# Reading an antibody interface on a death domain-containing protein

The target was a death domain-containing protein from Paraburkholderia, possibly a single domain of it. Its site was a mostly helical surface, with a hydrophobic patch, acidic side chains and an arginine in a loop.

Target sequence: MVPYLSERENSIEHVNATCLRLFDRWCETRSVVPLTYLLRAWPMMNGDPETLRRLATALREIRRQHLHDSNDTAFQEICELSDCVEDLLALSSLPTWLTSGW

Starting antibody Fv: VH: EVQLVESGGGLVQPGRSLRLSCTASGFTFSDYMISWVRQAPGKGLEWVAEIGLTSLGGHTEYAESVKGRFTISRDDSKSIVYLQMNSLRTEDTALYYCTRERYTISEYFDRVFFYMDVWGKGTTVTVSS VL: DIQMTQSPSSVSASVGDRVTITCRASQSVGLSLNWYQQKPGKAPKLLIYAASTLQSGVPSRFSGSGSGTDFTLTISSLQPEDFASYFCQQIPGRRITFGGGTKVEME

The predicted pose of the binder on its target:
């Protein structure tokens, strides 16, 4: 079994779960701006690079809007999530032979 | 039947404390944010405080006029929200409502809208010498 | 905090009249504005959310319009049960604010 597929699926599930937590918290604070950006790209129906790029763009924009509030725990979660999405995109760009352990 | 019932109001002197309770029934209490809204005699509505889901960390927020004096809390096992009111002032005299906040995602799935769909009948707090 | 300015503060009207109430926000709230009705001695009741969406069970004589900073609640033909106070509410963001209210009373 190729561990990459299992680890990648776990990372995608983590991204979706983190987005759900952020969605729920932003609903509690009625944070319509980050909610609007998030809904443009989430929920993700699949882990395709185009879908991940859309989410990466949304998170980057949310982070930009959130900079004046840098001590917020949501800001740190957004940064960690953005890093996770960027890592997933980087792995999607690698040739299959480089990531497979036949 | 979805219901919110406030209690604990009364007459108190300035500087004293009072604790209000809001008992919920007919819905899954732990899934909802609850707010307190007050209305001074003959006046409009003023939002006072809110408490979010315990599962999300129990977020609280307060109106500036009460911050530092009032504390909102919840006990999900009893389906109760409390408002602890300390250092009461005459301007805190009001009918205190608890209310349930909800959201709806727009039909185009690009916006979230919020509103208060269930209100209690209120409990009266009078702060007077 | 976003300030909500509601006008008029009161209106005297007769059954059958068209009543228009306005609400102005100090900064844009998009479509995120609600209207509540409060009959004397009763708790507020949600009428309209998202500027123009009628809550279930609200008669079609009520309508809401506007976006951004300027909003209107209209009662097309006033009924006896509509004599009440009406409050707008902005709700996006950290703190919720209500308009000062408009009392609709019998002429």
């Amino acid at each position: 079994m190729v561990p990459y597929l299992s680890e990648r699926e776990n990372s995608i599930e983590h991204v979706n779960a983190t987005c759900l937590r952020l969605f729920d918290r932003w609903c509690e604070t009625r944070s319509v701006v980050p909610l609007t950006y998030l809904l443009r790209a989430w929920p993700m129906m699949n882990g395709d690079p185009e879908t991940l790029r859309r989410l990466a763009t949304a998170l980057r924009e949310i982070r930009r809007q959130h900079l004046h509030d840098s001590n917020d725990t949501a800001f740190q979660e957004i940064c960690e999530l953005s890093d996770c999405v960027e890592d997933l995109l980087a792995l999607s760009s690698l040739p299959t032979w480089l990531t497979s352990g036949w | 039947e979805v219901q919110l019932v406030e209690s604990g109001g009364g007459l108190v002197q300035p500087g004293r404390s009072l604790r209000l309770s809001c008992t919920a029934s007919g819905f899954t209490f732990s899934d909802y944010m609850i707010s307190w809204v007050r209305q001074a005699p003959g006046k409009g509505l003023e939002w006072v405080a809110e408490i979010g889901l315990t599962s999300l960390g129990g977020h609280t927020e307060y109106a500036e006029s009460v911050k530092g004096r009032f504390t909102i809390s919840r006990d999900d096992s009893k389906s109760i929200v409390y408002l602890q009111m300390n250092s009461l002032r005459t301007e805190d005299t009001a009918l205190y409502y608890c209310t349930r906040e909800r959201y709806t995602i727009s039909e185009y799935f690009d916006r979230v809208f919020f509103y208060m769909d269930v209100w209690g009948k209120g409990t009266t707090v009078t702060v007077s010498s | 905090d976003i300030q909500m300015t509601q006008s008029p503060s009161s209106v005297s009207a007769s059954v059958g009249d068209r009543v228009t109430i306005t609400c102005r926000a100090s900064q844009s709230v998009g479509l995120s504005l609600n209207w509540y009705q409060q009959k004397p001695g009763k708790a507020p009741k949600l009428l309209i959310y998202a500027a123009s969406t009628l809550q279930s069970g609200v008669p079609s004589r009520f309508s809401g319009s506007g976006s951004g900073t300027d909003f209107t609640l209209t009662i097309s033909s006033l009924q006896p049960e509509d004599f009440a106070s009406y409050f707008c509410q902005q709700i996006p963001g950290r703190r919720i604010t209500f308009g000062g209210g408009t009392k609709v009373e019998m002429e």

Binder residues are marked VH or VL and numbered sequentially along each chain. All structures and binding outcomes were predicted from models, and none was measured.

At the start, VH E50 and E101 formed salt bridges with target R30, which CDR-L3 also held, while CDR-H3 covered target F23, C27 and L35. Each round modified the current lead, initially this design.

## CDR-H2 and the CDR-H3 surface

Round 1 combined VH L56V, VH F109P and VL G93P. The leucine had rested on target D24 and E28, the phenylalanine had grazed target L39, and the glycine backbone had hydrogen-bonded to target R30. In predicted binding, this variant fell far below the current lead. No reliable pose emerged. Proline restricts the backbone and may have distorted either loop.

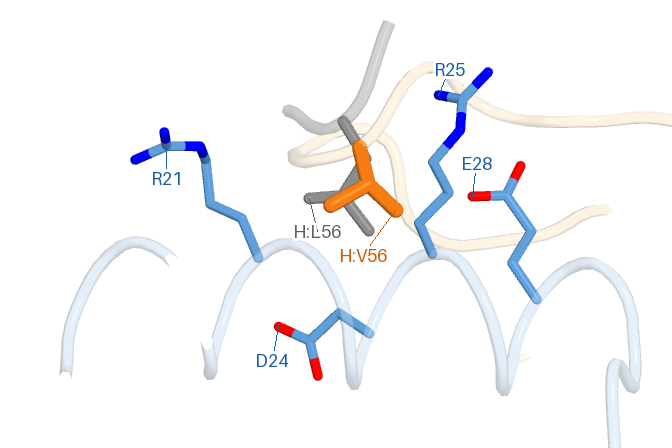
VH L56V is shown near target D24 and E28, with the old side chain gray, the new one orange and target residues blue. Throughout, dashed lines are the polar contacts of just the one model drawn; the discussion ignores those that don't recur across predictions.

Round 2 paired VH H59A with VH Y103G. The histidine had brushed target E28 and T29, and the tyrosine had lain against target F23 and C27. Here the substitutions sharply lowered predicted binding. The pose was uncertain, but losing the tyrosine ring plausibly uncovered the hydrophobic patch.

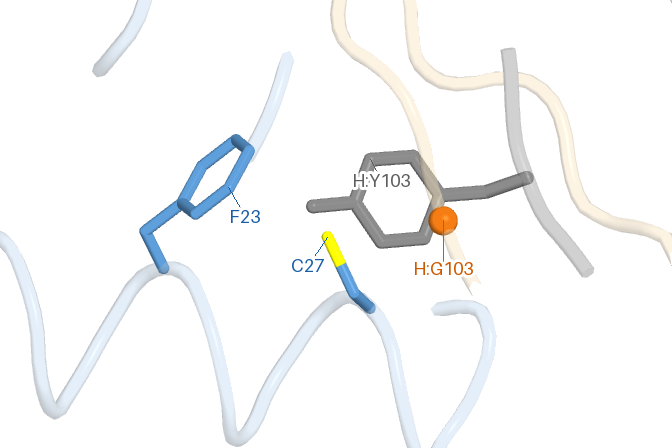
VH Y103G is shown with target F23 and C27.

Round 3 introduced VH F109L, VH V112T and VL I96V. The phenylalanine had skimmed target L39, the valine had met target F23 and L35, and the isoleucine had flanked target R30. Computed affinity decreased greatly, without a dependable pose. Threonine's hydroxyl may have suited its nonpolar surroundings poorly.

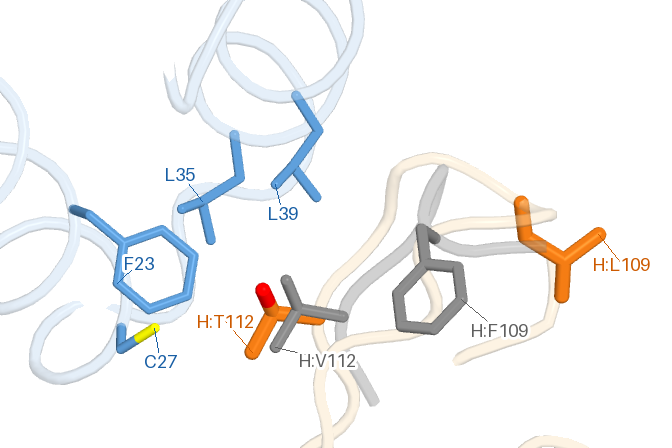
VH V112T and F109L are overlaid on the earlier pose beside target F23, L35 and L39.

Round 4 tested VH L56T, VH F109L and VL V29I. The VH positions had contacted the target's acidic pair, D24 and E28, and, faintly, its L39, respectively; VL V29 had no steady partner. Predicted binding worsened. With no trustworthy pose, the cause remained unclear.

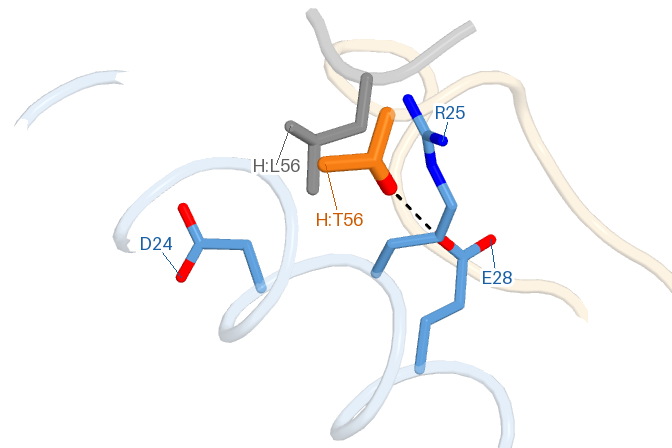
VH L56T is shown with target D24, R25 and E28.

Round 5 joined VH L56I, at the acidic pair, to VH F114L, whose original ring had touched target C27, R30 and L35. The variant was predicted to underperform the current lead by a wide margin. Its pose was unresolved, though leucine may have been too small to span the ring's partners.

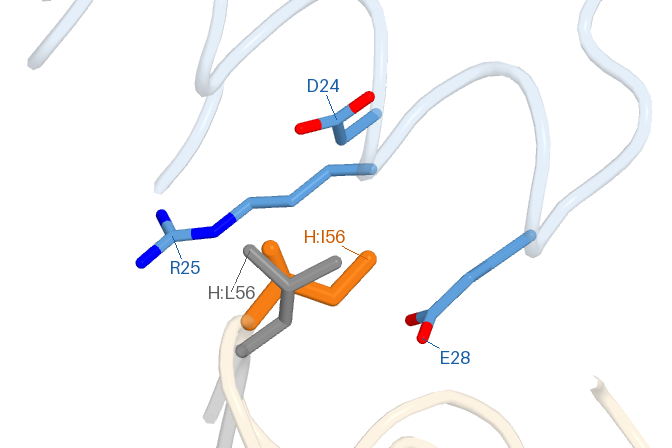
VH L56I is overlaid on the earlier pose near target D24 and E28.

Round 6 made VH Y103I and VL R95D. The tyrosine had covered target F23 and C27, while the arginine had only grazed target R30. Together these lowered modelled binding steeply. No clear pose was available, but branched isoleucine may have been a poor replacement for a flat ring.

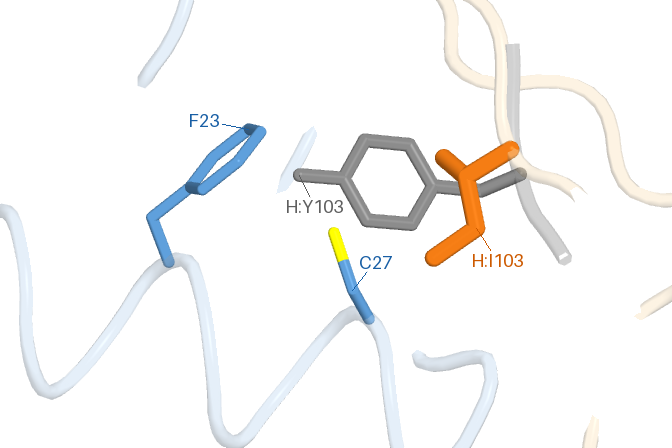
VH Y103I is shown with target F23 and C27.

## Around target E28 and R30

Round 7 combined VH L56D, VH R111S and VL G93Y. The old residues had, respectively, covered the acidic pair, brushed target L39 and hydrogen-bonded to target R30. Predicted affinity decreased, and the pose was uncertain. Charge repulsion at VH D56 or crowding at VL Y93 could have contributed.

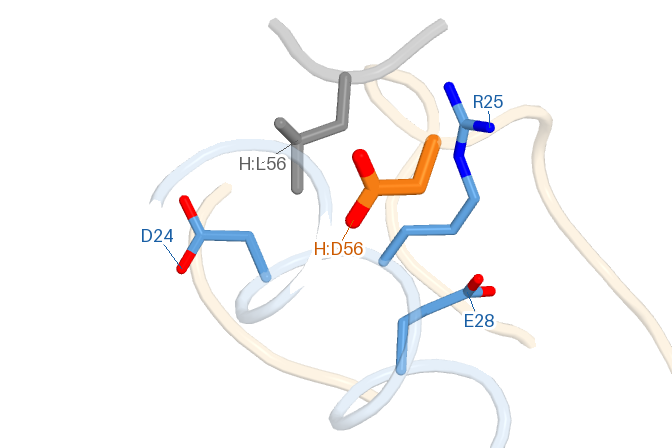
VH L56D is shown with target D24, R25 and E28.

Round 8 combined VH M33K, VH L53K and VL R94A. The methionine had leaned on target E28, while the leucine and arginine backbones had hydrogen-bonded to target E28 and R30, respectively. Predicted binding improved greatly, and all three substitutions were carried into the current lead.

VH K33 now hydrogen-bonded to the backbone of target E28, despite the nearby positive charge of target R30. VH K53 kept its backbone bond, and VL A94 made only faint contact. The lysines probably complemented this acidic stretch of helix, although no substitution was tested alone.

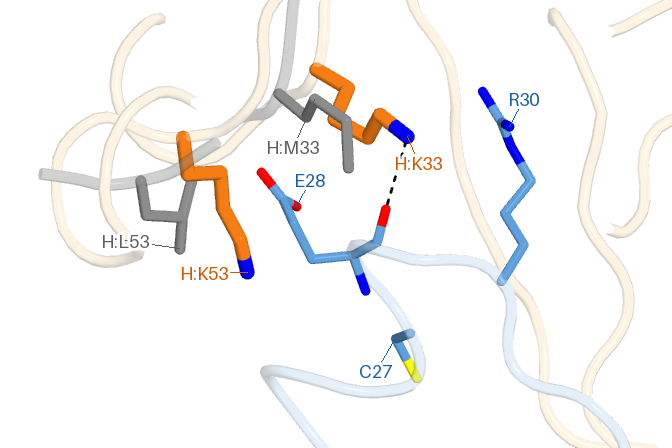
VH M33K and L53K are shown with target C27, E28 and R30.

Round 9 tried VH L56Y, at the acidic pair, with VH D110S, where aspartate had skimmed target T36 and L39. The variant was predicted to perform like the current lead, which was retained. Tyrosine additionally reached target R25, but VL G93 lost a hydrogen bond to target R30, so gains and losses may have cancelled.

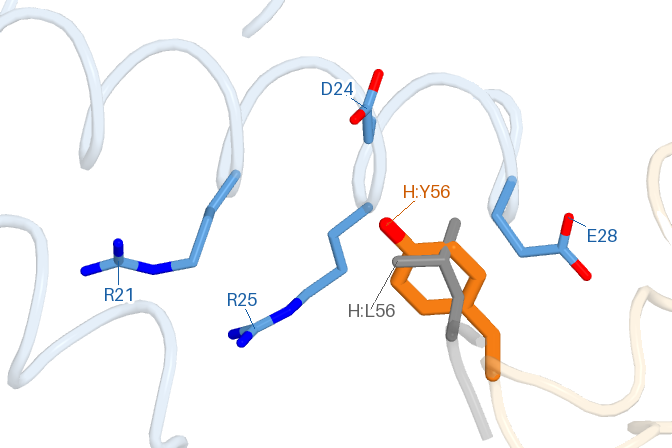
VH L56Y is shown with target D24, R25 and E28.

Round 10 made VH G52R, VH L56T and VL A94R. The glycine had grazed target E28, the leucine had covered the acidic pair, and the alanine had brushed target R30. These kept predicted binding about steady and were not adopted. VH R52 and T56 hydrogen-bonded to target E28, VL R94 bonded through its backbone to target R30, and VH K53 gained a salt bridge to target D24. The cost of stripping water from polar groups may have offset these bonds.

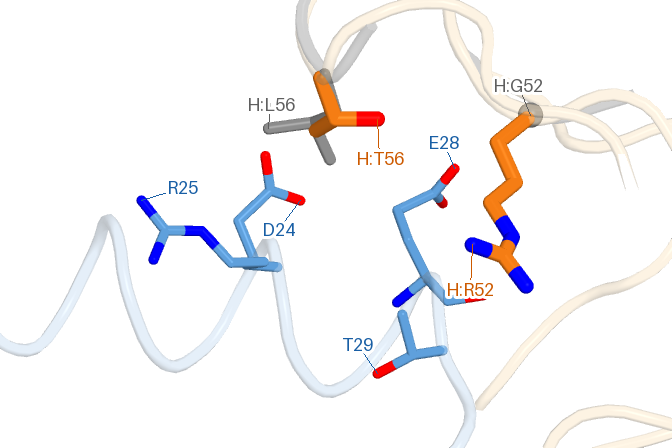
VH L56T and G52R are shown with target D24, E28 and T29.

Round 11 introduced VH R102G, VL P92K and VL A94R. The VH arginine had lacked steady contacts, the proline had rested on target V32, and the alanine had grazed target R30. Expected affinity was roughly maintained, and the current lead stood. VL K92 lost contact while VL R94 regained its backbone bond, suggesting an even trade.

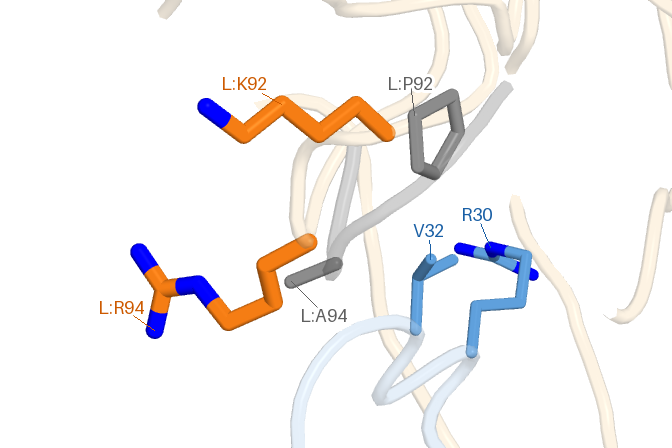
VL A94R and P92K are shown with target R30 and V32.

Round 12 tested VH K33M, VH L56T and VL I96V. The lysine had bonded to the target E28 backbone, the leucine had met the acidic pair, and the isoleucine had flanked target R30. Modelled binding worsened greatly. VH T56 hydrogen-bonded to target E28, but methionine merely lay against that residue, and valine scarcely reached target R30. Both losses plausibly mattered.

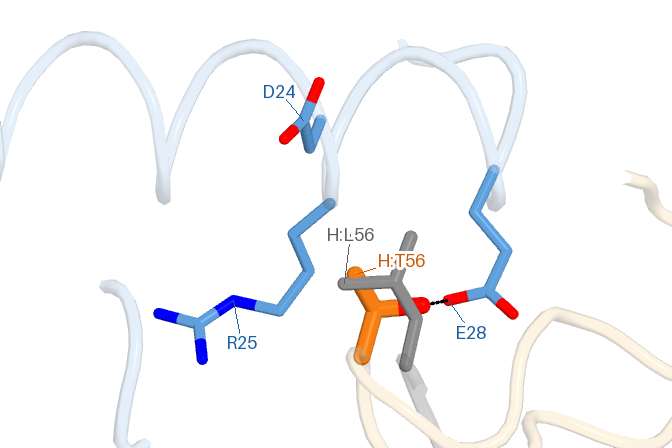
VH L56T is shown with target D24, R25 and E28.

Round 13 paired VH K33R with VH L56T, again replacing the lysine bonded to target E28 and the leucine on the acidic pair. In the prediction, this variant trailed far behind the current lead. Arginine bonded to the backbones of target C27 and E28 but pressed against target R30, to which VL G93 lost a hydrogen bond. The bulkier cation may have disturbed the grip on that residue.

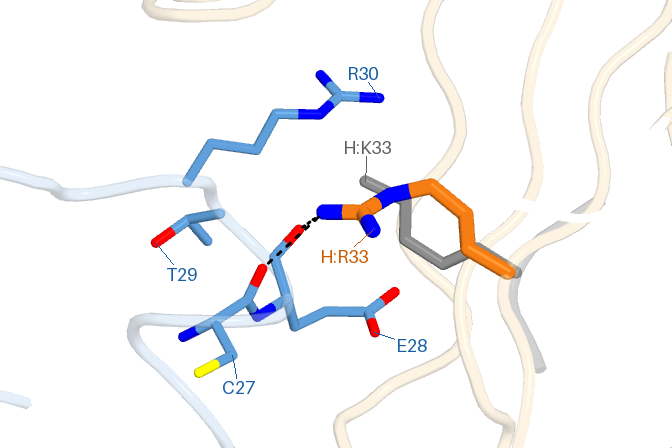
VH K33R is shown with target C27, E28 and R30.

Round 14 coupled VH L56D, at the acidic pair, with VH R111N, where arginine had skimmed target T36 and L39. The substitutions lowered predicted binding. Asparagine stayed peripheral, whereas aspartate sat close to target D24 and E28, making repulsion the likelier cause.

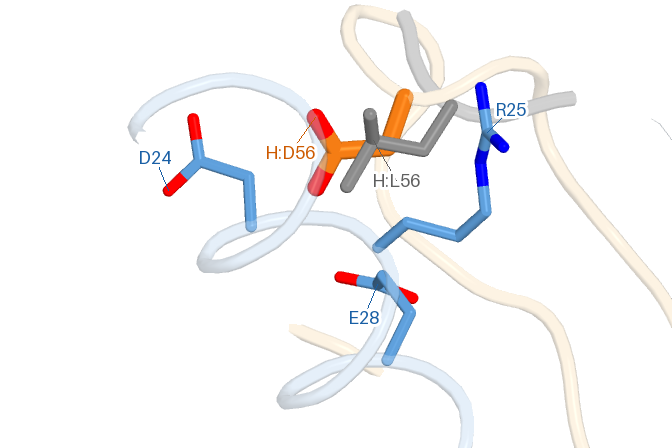
VH L56D is shown with target D24, R25 and E28.

## The VL loops near target V32

Round 15 made VH Y103L, VL I91Y and VL G93W. The tyrosine had covered target F23 and C27, and both VL residues had engaged target R30. Computed affinity decreased. VL Y91 added contact with target V32, and VL W93 met target S31 and V33. However, VH L103 and I105 no longer packed against target F23, and VH K53 lost its backbone bond. The large VL rings may have shifted the binder while leucine covered less of the patch.

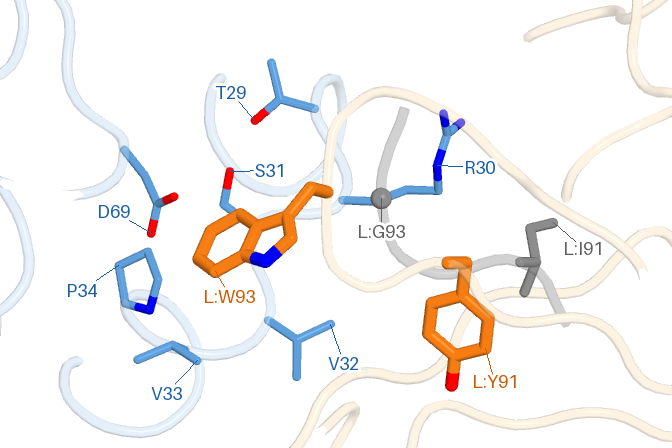
VL G93W and I91Y are shown with target R30, S31, V32 and V33.

Round 16 paired VL S32Y with VL P92Q. The serine had made no steady contact, and the proline had rested on target V32. Predicted binding improved, and both substitutions entered the current lead. Both new side chains met target V32, while VH K53 gained packing against target E28 and VH V112 against target C27. Fuller coverage of the valine probably helped, though the individual contributions were not separated.

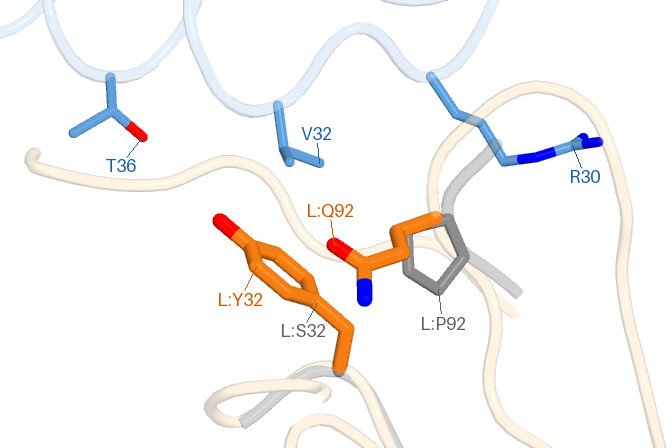
VL P92Q and S32Y are shown with target R30, V32 and T36.

## The interface as a whole

The best design came from round 16 and carried VH M33K and L53K with VL S32Y, P92Q and R94A. Its predicted binding was far better than that of the start, and its interface was modelled with confidence.

Final sequence: VH: EVQLVESGGGLVQPGRSLRLSCTASGFTFSDYKISWVRQAPGKGLEWVAEIGKTSLGGHTEYAESVKGRFTISRDDSKSIVYLQMNSLRTEDTALYYCTRERYTISEYFDRVFFYMDVWGKGTTVTVSS VL: DIQMTQSPSSVSASVGDRVTITCRASQSVGLYLNWYQQKPGKAPKLLIYAASTLQSGVPSRFSGSGSGTDFTLTISSLQPEDFASYFCQQIQGARITFGGGTKVEME

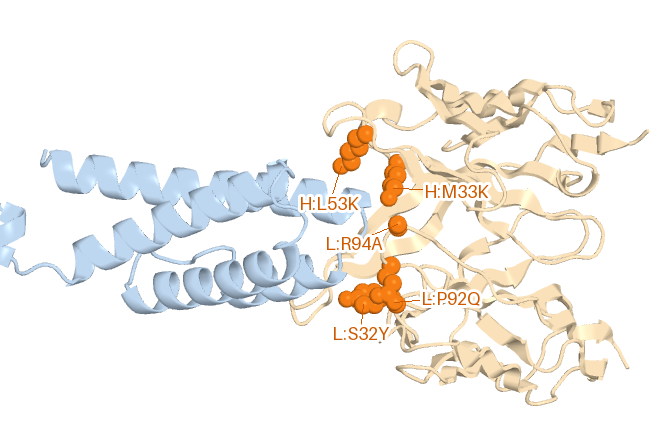
The final complex is shown with the target pale blue, the binder pale orange and side chains differing from the start as orange spheres.

Because substitutions came in groups, preferences at single positions remained inferences. The predictions favored enclosing target R30 with acidic VH E50 and E101, aliphatic VL I91 and I96, and the backbone of VL G93. They favored aromatic VH Y103 and F114 with nonpolar VH I105 and V112 over the hydrophobic patch, lysines at VH 33 and 53 beside target E28, and VL Y32 with Q92 around target V32. Leucine suited VH 56, where tyrosine also appeared tolerable.

The predictions disfavored variants that placed aspartate beside the acidic pair, removed the rings at VH 103 or 114, made VH 112 polar, shortened VL I96, replaced VL G93, or exchanged VH K33 for methionine or arginine.